# Side-chain changes in a nanobody against a helix-turn-helix protein

The starting design was a 126-residue nanobody seated mainly against a helical surface of its target, a helix-turn-helix domain-containing protein.

Target sequence: MTTTDQARPFRLVLTVEEAADRLGIGRTLMYALVSAGEVESVRIGRLRRVPTDALDDYVLRLRTLGGAA

Starting nanobody: EVQLVESGGGLVQPGGSLRLSCAASGRTSSIGVMAWFRQAPGQEREFVAGIVLSLGLPLYADSVRGRFTNSRDNSKNTLYLQMNSLRAEDTAVYYCAAMEEVEYDVDDEPEPWPYWGQGTLVTVSS

Modelled complex:
Amino acid sequence: MTTTDQARPFRLVLTVEEAADRLGIGRTLMYALVSAGEVESVRIGRLRRVPTDALDDYVLRLRTLGGAA
Amino acid sequence: EVQLVESGGGLVQPGGSLRLSCAASGRTSSIGVMAWFRQAPGQEREFVAGIVLSLGLPLYADSVRGRFTNSRDNSKNTLYLQMNSLRAEDTAVYYCAAMEEVEYDVDDEPEPWPYWGQGTLVTVSS
């Protein structure tokens, strides 16, 4: 567990806003993607967080589908 | 203060079709996403389909992709859900929901959907 003020090379989980920034998209779109299940999220108590691997998986799916049929 | 009113639910046979409507009124200019959720007895509500309004981007749950199509009538602030090839597992109360542009701290918010309709029942049974 990392404090919010502690700098690390990376975080294992991100806020939805941080995840949106990481993908270069707006918060509203990220919340829609999370709600739709396109980007996986988890809960730590009441907090919703996006694992960094979920962003990698999402990008991989976009690349792999490559203009799906 | 956005009000959402669903209509179009009913009884339909497996393989059949229904079209749901959701009319939005009030401060609709602040809406960023409109969506459909559904809830079967004893289950949590689940996302079905939505549209990110600024992008015209449709989103679908995997369980309905290819069978359901959402669309919007801009002149009437109405969201539609065309449901085809209906299955028994699609039986649920369908809710319209709306998301405003996210401007508050939602880290603690379980769902970012402050506005919900009353629901319309869809029953798929032979």

Numbering runs sequentially along each chain, without an antibody scheme. CDR3 lay against target R27, T28, Y31 and S35 and reached target R43. Binder V33, F47, L55 and L59 together covered target L29, A32, S35 and A36, while framework R65 formed a salt bridge with target E38. All structures and outcomes here were computed, and none was measured in an experiment.

## Variant 1: Y104E+D105P

Neither Y104 nor D105 in CDR3 touched the target consistently. Predicted affinity rose, and the variant became the parent sequence. E104 grazed target R27, and P105 grazed target E17, R27 and Y31. Such light contacts explain little, but proline may have stiffened the loop.

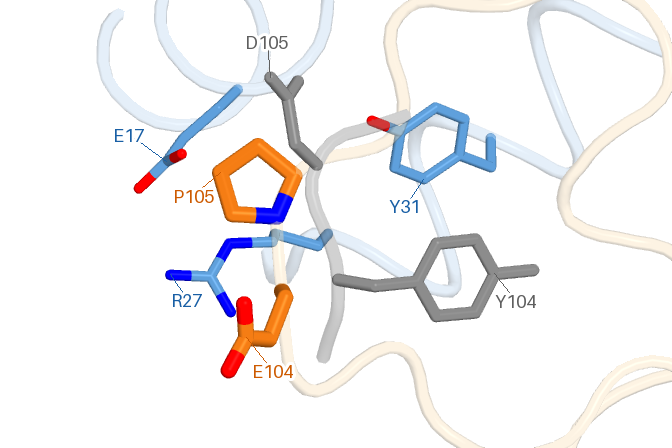
Y104E and D105P near target E17, R27 and Y31, with old side chains gray, new ones orange and target residues blue. Only one of the repeated predictions is pictured each time, with dashes for its possible hydrogen bonds; a bond that most other predictions lack is treated as absent in the text.

## Variant 2: V106E+W113Y

In CDR3, V106 packed against target Y31 and hydrogen-bonded to it through the backbone, while W113 touched and hydrogen-bonded to target S35. With both replaced, predicted affinity fell. Y113 preserved its contacts, whereas E106 lost hold of the target, making it the likelier cause.

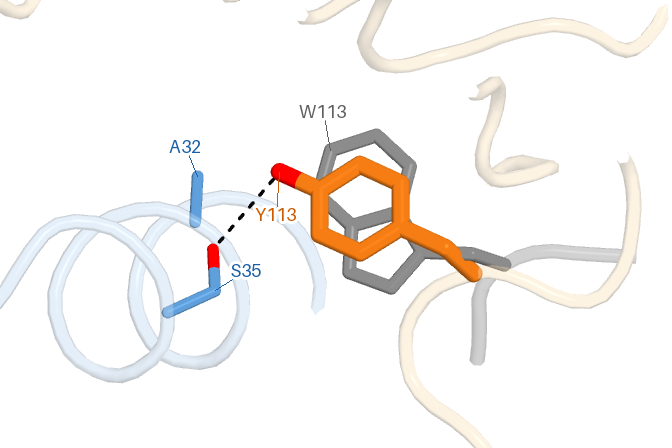
W113Y beside target A32 and S35.

## Variant 3: L59I+E109D

CDR2 residue L59 rested on target A32 and A36, and CDR3 residue E109 formed salt bridges with target R43 and R48. The pair lowered predicted affinity. I59 traded target A36 for L33, and the shorter D109 lost target R48 while gaining a backbone bond to target R46. Either loss could have mattered.

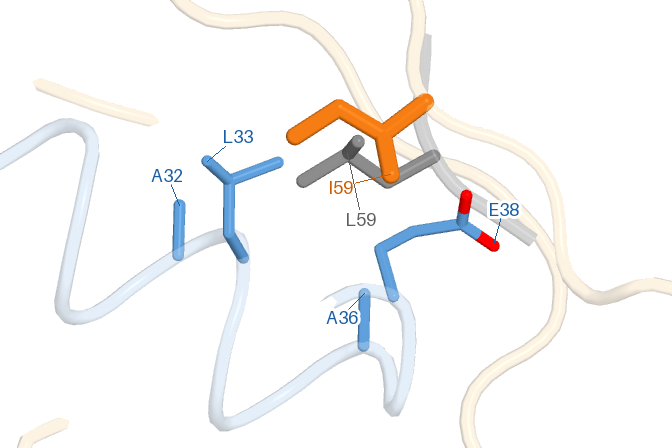
L59I among target A32, L33, A36 and E38.

## Variant 4: L57T+E103D

L57 in CDR2 brushed target L29, and the backbone of E103 in CDR3 bonded to target R27. Predicted affinity went down. D103 kept that bond, but both T57 and binder L55 lost contact with target L29, and binder D62 came near target E38. Poorer nonpolar packing and charge repulsion were plausible costs.

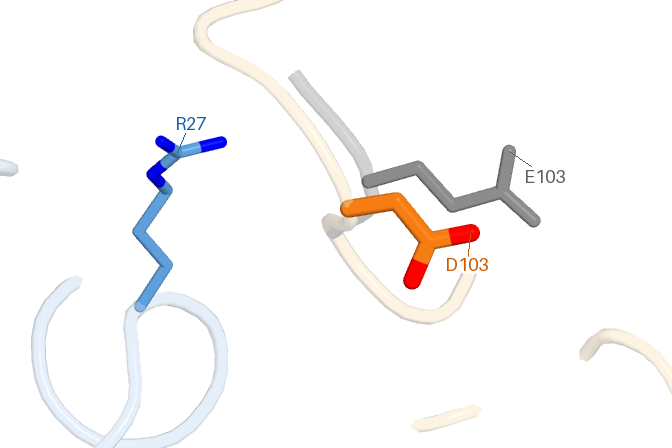
E103D next to target R27.

## Variant 5: E109I+P110L+P112A

Within CDR3, E109 paired with target R43 and R48, P110 had no lasting contact, and P112 lay on target Y31. Predicted affinity rose, and all three changes were carried forward.

I109 gave up the salt bridges to pack against target Y31, V34, S35 and R48, and binder D107 gained hydrogen bonds to that arginine. L110 stayed free and A112 remained on target Y31. Burying nonpolar surface may have outweighed the ion pairs, although removing two prolines could also have helped the loop settle.

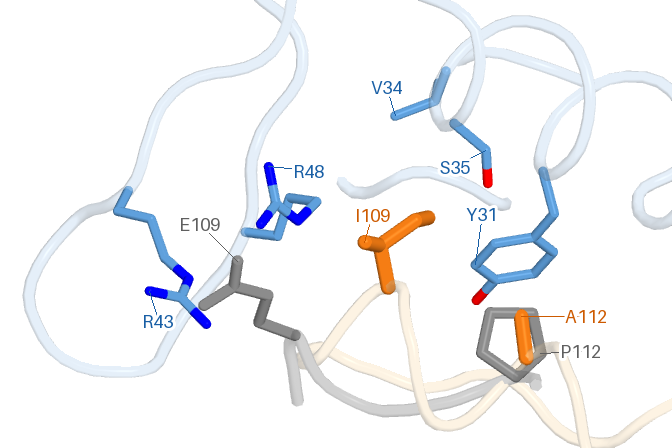
E109I and P112A with target Y31, V34, S35, R43 and R48.

## Variant 6: E101N+V106F+D107L

In CDR3, E101 skimmed target T28 and V106 held target Y31. Binder D107 touched target R46 and L47, hydrogen-bonded to R48 and formed a salt bridge with R49. Predicted affinity fell sharply, and the nanobody could not be placed reliably. Crowding by phenylalanine or loss of aspartate's polar contacts might be responsible.

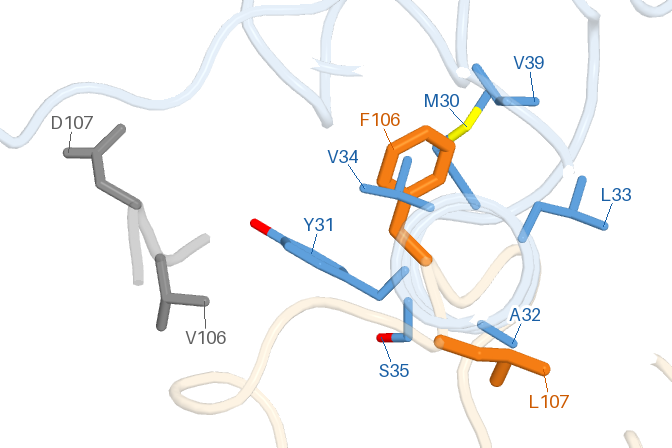
V106F and D107L overlaid on the parent's pose, with target residues including Y31, V34 and S35.

## Variant 7: V52L+I109Q

V52 in CDR2 contacted target L29, while binder I109 covered target Y31, V34, S35 and R48. The result was a steep fall in predicted affinity, with no trustworthy pose to inspect. Polar glutamine may have suited that patch poorly, though the larger leucine could also have interfered.

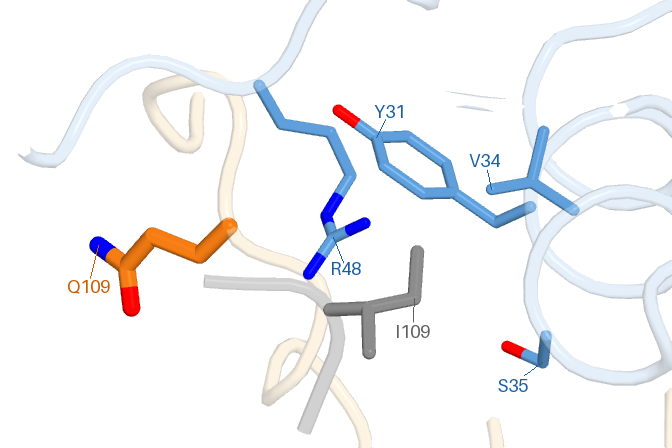
I109Q overlaid on the parent's pose, near target Y31, V34, S35 and R48.

## Variant 8: L59I+E103D

Binder L59 still sat on target A32 and A36, and binder E103 still bonded to target R27. Predicted affinity dropped. D103 kept its bond, but I59 lost target A36, binder V52 and L55 left target L29, and binder D62 approached target E38. Isoleucine branches closer to the backbone than leucine and may have covered the two alanines less well.

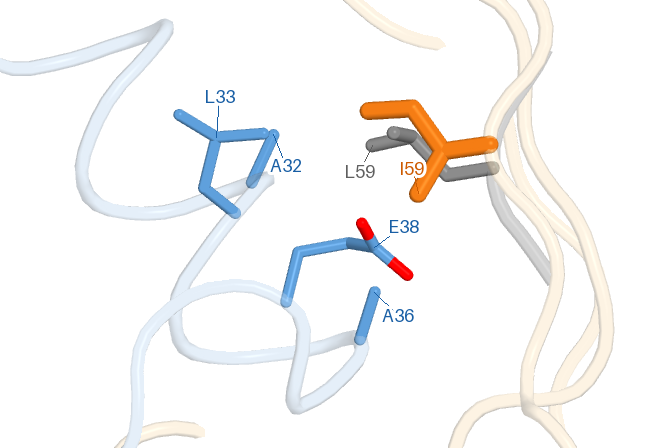
L59I facing target A32, L33, A36 and E38.

## Variant 9: E103Q+W113Y

Binder E103 offered only its backbone bond to target R27, and binder W113 engaged target S35. This combination raised predicted affinity and became the parent sequence.

Q103 added a backbone bond to target T28 and packed against target T28 and Y31, while Y113 kept tryptophan's contacts. Binder E100 also bonded to target T28, and framework E44 paired with target R43. A neutral amide is easier to bury than a carboxylate, which could explain the gain, but neither change was tried alone.

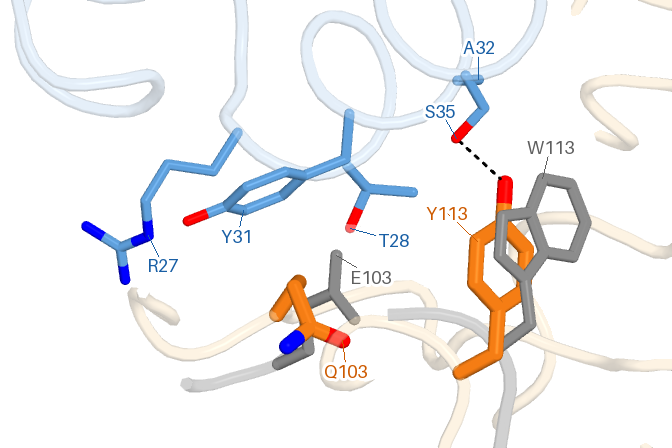
E103Q and W113Y along target R27, T28, Y31 and S35.

## Variant 10: Q103E+I109D

Binder Q103 engaged target R27, T28 and Y31, and binder I109 lay across target Y31, V34 and S35. Predicted affinity plunged. E103 retained only the bond to target R27. D109 gained a hydrogen bond to target S35 and a salt bridge with target R48, apparently too little to repay the lost packing.

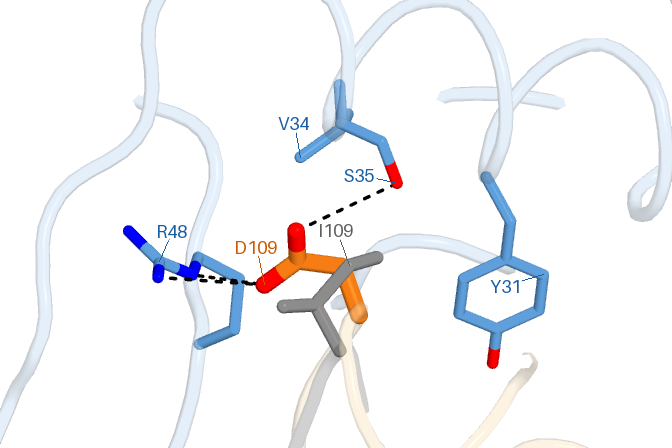
I109D beside target Y31, V34, S35 and R48.

## Variant 11: P105E+V106E+A112V

Binder P105 leaned on target E17 and R27, while binder V106 and A112 touched target Y31. Predicted affinity held about level, and the parent sequence stayed. E105 hydrogen-bonded to target Y31 and the backbone of V16 and E17, perhaps offset by repulsion from target E17. V112 and E106 both stayed on target Y31, so unlike in variant 2, glutamate preserved that contact.

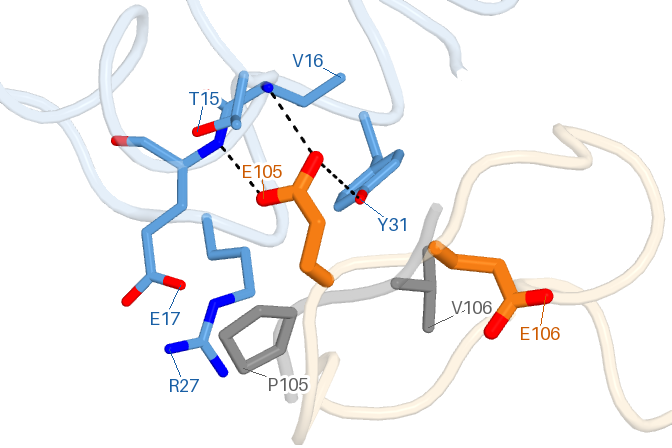
P105E and V106E with target T15, V16, E17, R27 and Y31.

## Variant 12: E104S+V106I

Binder E104 lightly touched target R27 and Y31, and binder V106 packed and bonded to that tyrosine. A fall in predicted affinity followed. I106 kept valine's contacts and S104 remained peripheral. Backbone bonds to target T28 were rearranged, but the contacts gave no clear explanation.

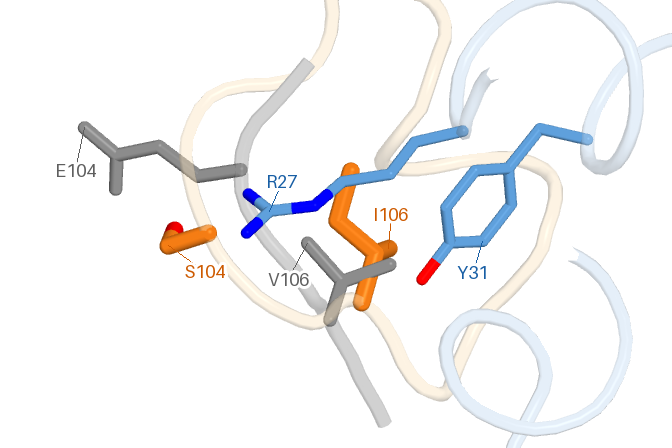
E104S and V106I near target R27 and Y31.

## Variant 13: L55I+V102I

L55 in CDR2 rested against target L29, and V102 in CDR3 just reached target T28. Predicted affinity was essentially unchanged, and neither change was kept. Both isoleucines reproduced the old contacts, consistent with some tolerance for similar nonpolar side chains.

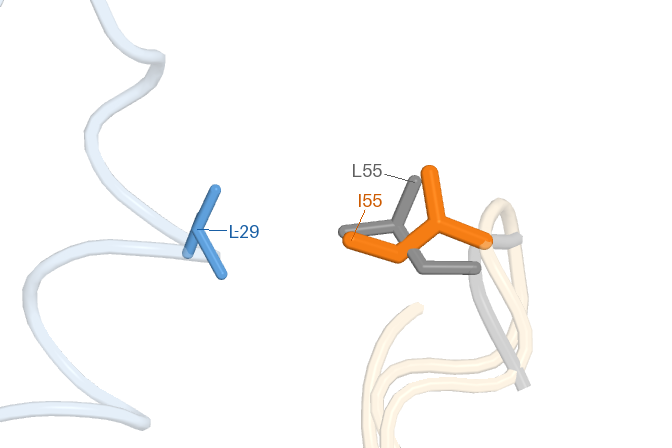
L55I next to target L29.

## Variant 14: Q103E+P105D+I109P

Binder Q103 packed against target T28 and Y31, P105 against target E17 and R27, and I109 against target Y31, V34 and S35. Predicted affinity declined. D105 gained hydrogen bonds and a salt bridge with target R27, but E103 lost its packing and P109 touched only target R48. Reduced coverage of the helix was a likely cost.

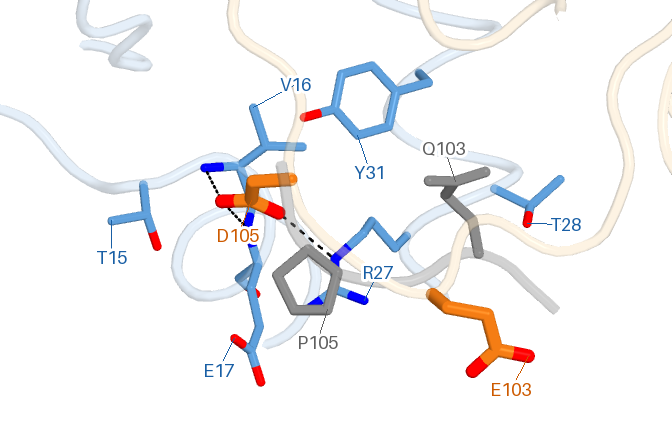
Q103E and P105D with target V16, E17, R27, T28 and Y31.

## Variant 15: V102I+I109V

Binder V102 grazed target T28, and binder I109 spanned target Y31, V34 and S35. Predicted affinity hardly moved, leaving the parent sequence in place. The smaller V109 reached only target V34, but new salt bridges from binder D108 to target R43 and R48 may have compensated.

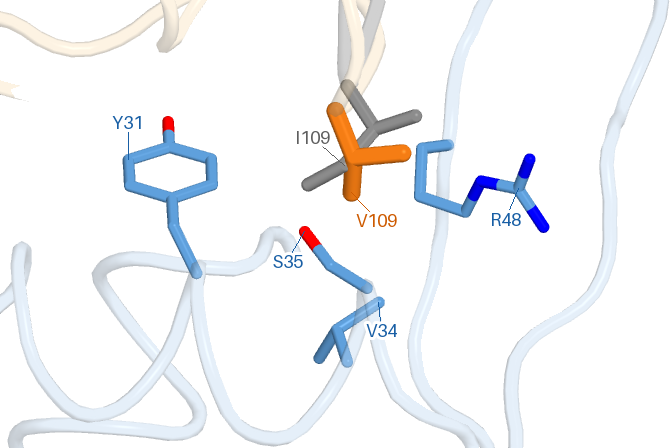
I109V among target Y31, V34, S35 and R48.

## Variant 16: L55E+D107F+D108R

Binder L55 covered target L29, D107 touched target L47 and paired backbones with target R48, and D108 brushed target R46. Predicted affinity fell a long way, and no dependable pose emerged. A charge beside the target's leucine may have hurt, as may replacing two acids near an arginine-rich stretch.

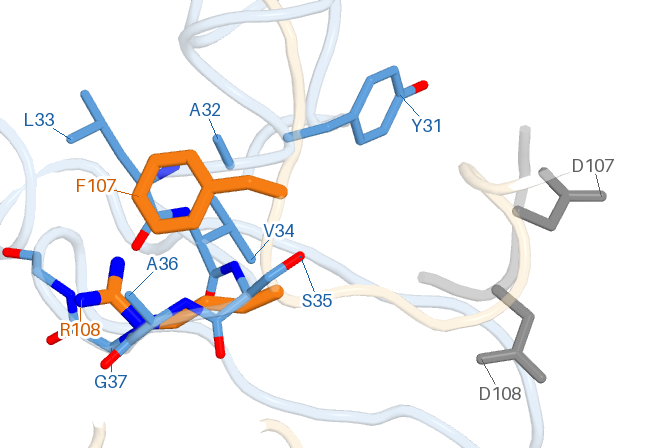
D107F and D108R overlaid on the parent's pose, with target Y31 through E38.

## Variant 17: M99L+P105Y+I109V

M99 in CDR3 lay on target T28 and Y31, P105 on target E17 and R27, and I109 on target Y31, V34 and S35. These changes cut predicted affinity heavily. Y105 added target T15, but neither L99 nor V109 reached target Y31, and binder Q103 and D107 each lost backbone bonding. Since variant 15 tolerated I109V, the other changes or the combination were more likely responsible.

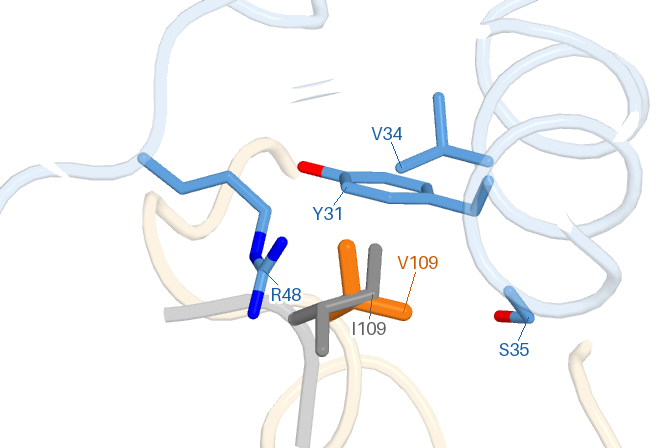
I109V alongside target Y31, V34, S35 and R48.

## The final design

Variant 9 was the best overall, with predicted affinity far above the start and a confidently modelled interface. It carried E103Q+Y104E+D105P+E109I+P110L+P112A+W113Y.

Final sequence: EVQLVESGGGLVQPGGSLRLSCAASGRTSSIGVMAWFRQAPGQEREFVAGIVLSLGLPLYADSVRGRFTNSRDNSKNTLYLQMNSLRAEDTAVYYCAAMEEVQEPVDDILEAYPYWGQGTLVTVSS

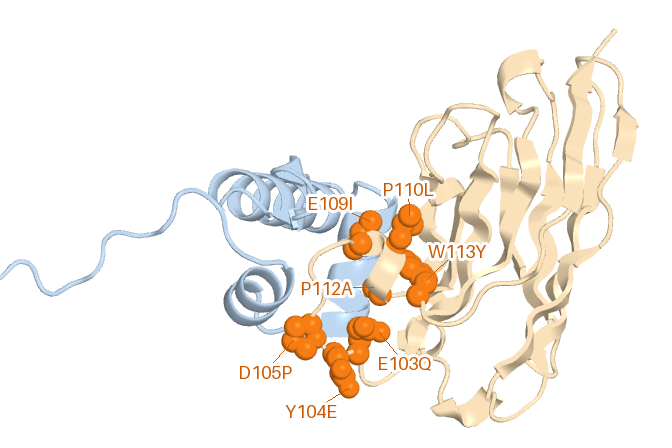
The final complex, with the target pale blue, the binder pale orange and side chains that differ from the start as orange spheres.

## What this target wants from a binder

The predictions favored close, mostly nonpolar coverage of target Y31, supplied by binder M99, Q103, V106, I109 and A112. Neutral glutamine at 103 and an aliphatic side chain at 109 appeared preferable to acids, despite the nearby arginines. Either tryptophan or tyrosine at 113 could bond to target S35.

Around that center, the favored design kept nonpolar V52 and L55 on target L29, leucine at 59 over target A32 and A36, CDR3 backbone bonds to target R27 and T28, and aspartate at 107 along the target's basic strand.

The predictions argued against polar residues at binder 109, bulky nonpolar ones at 107, isoleucine at 59, and giving up helix packing for a salt bridge. Because changes always came in groups, each of these preferences remains an inference.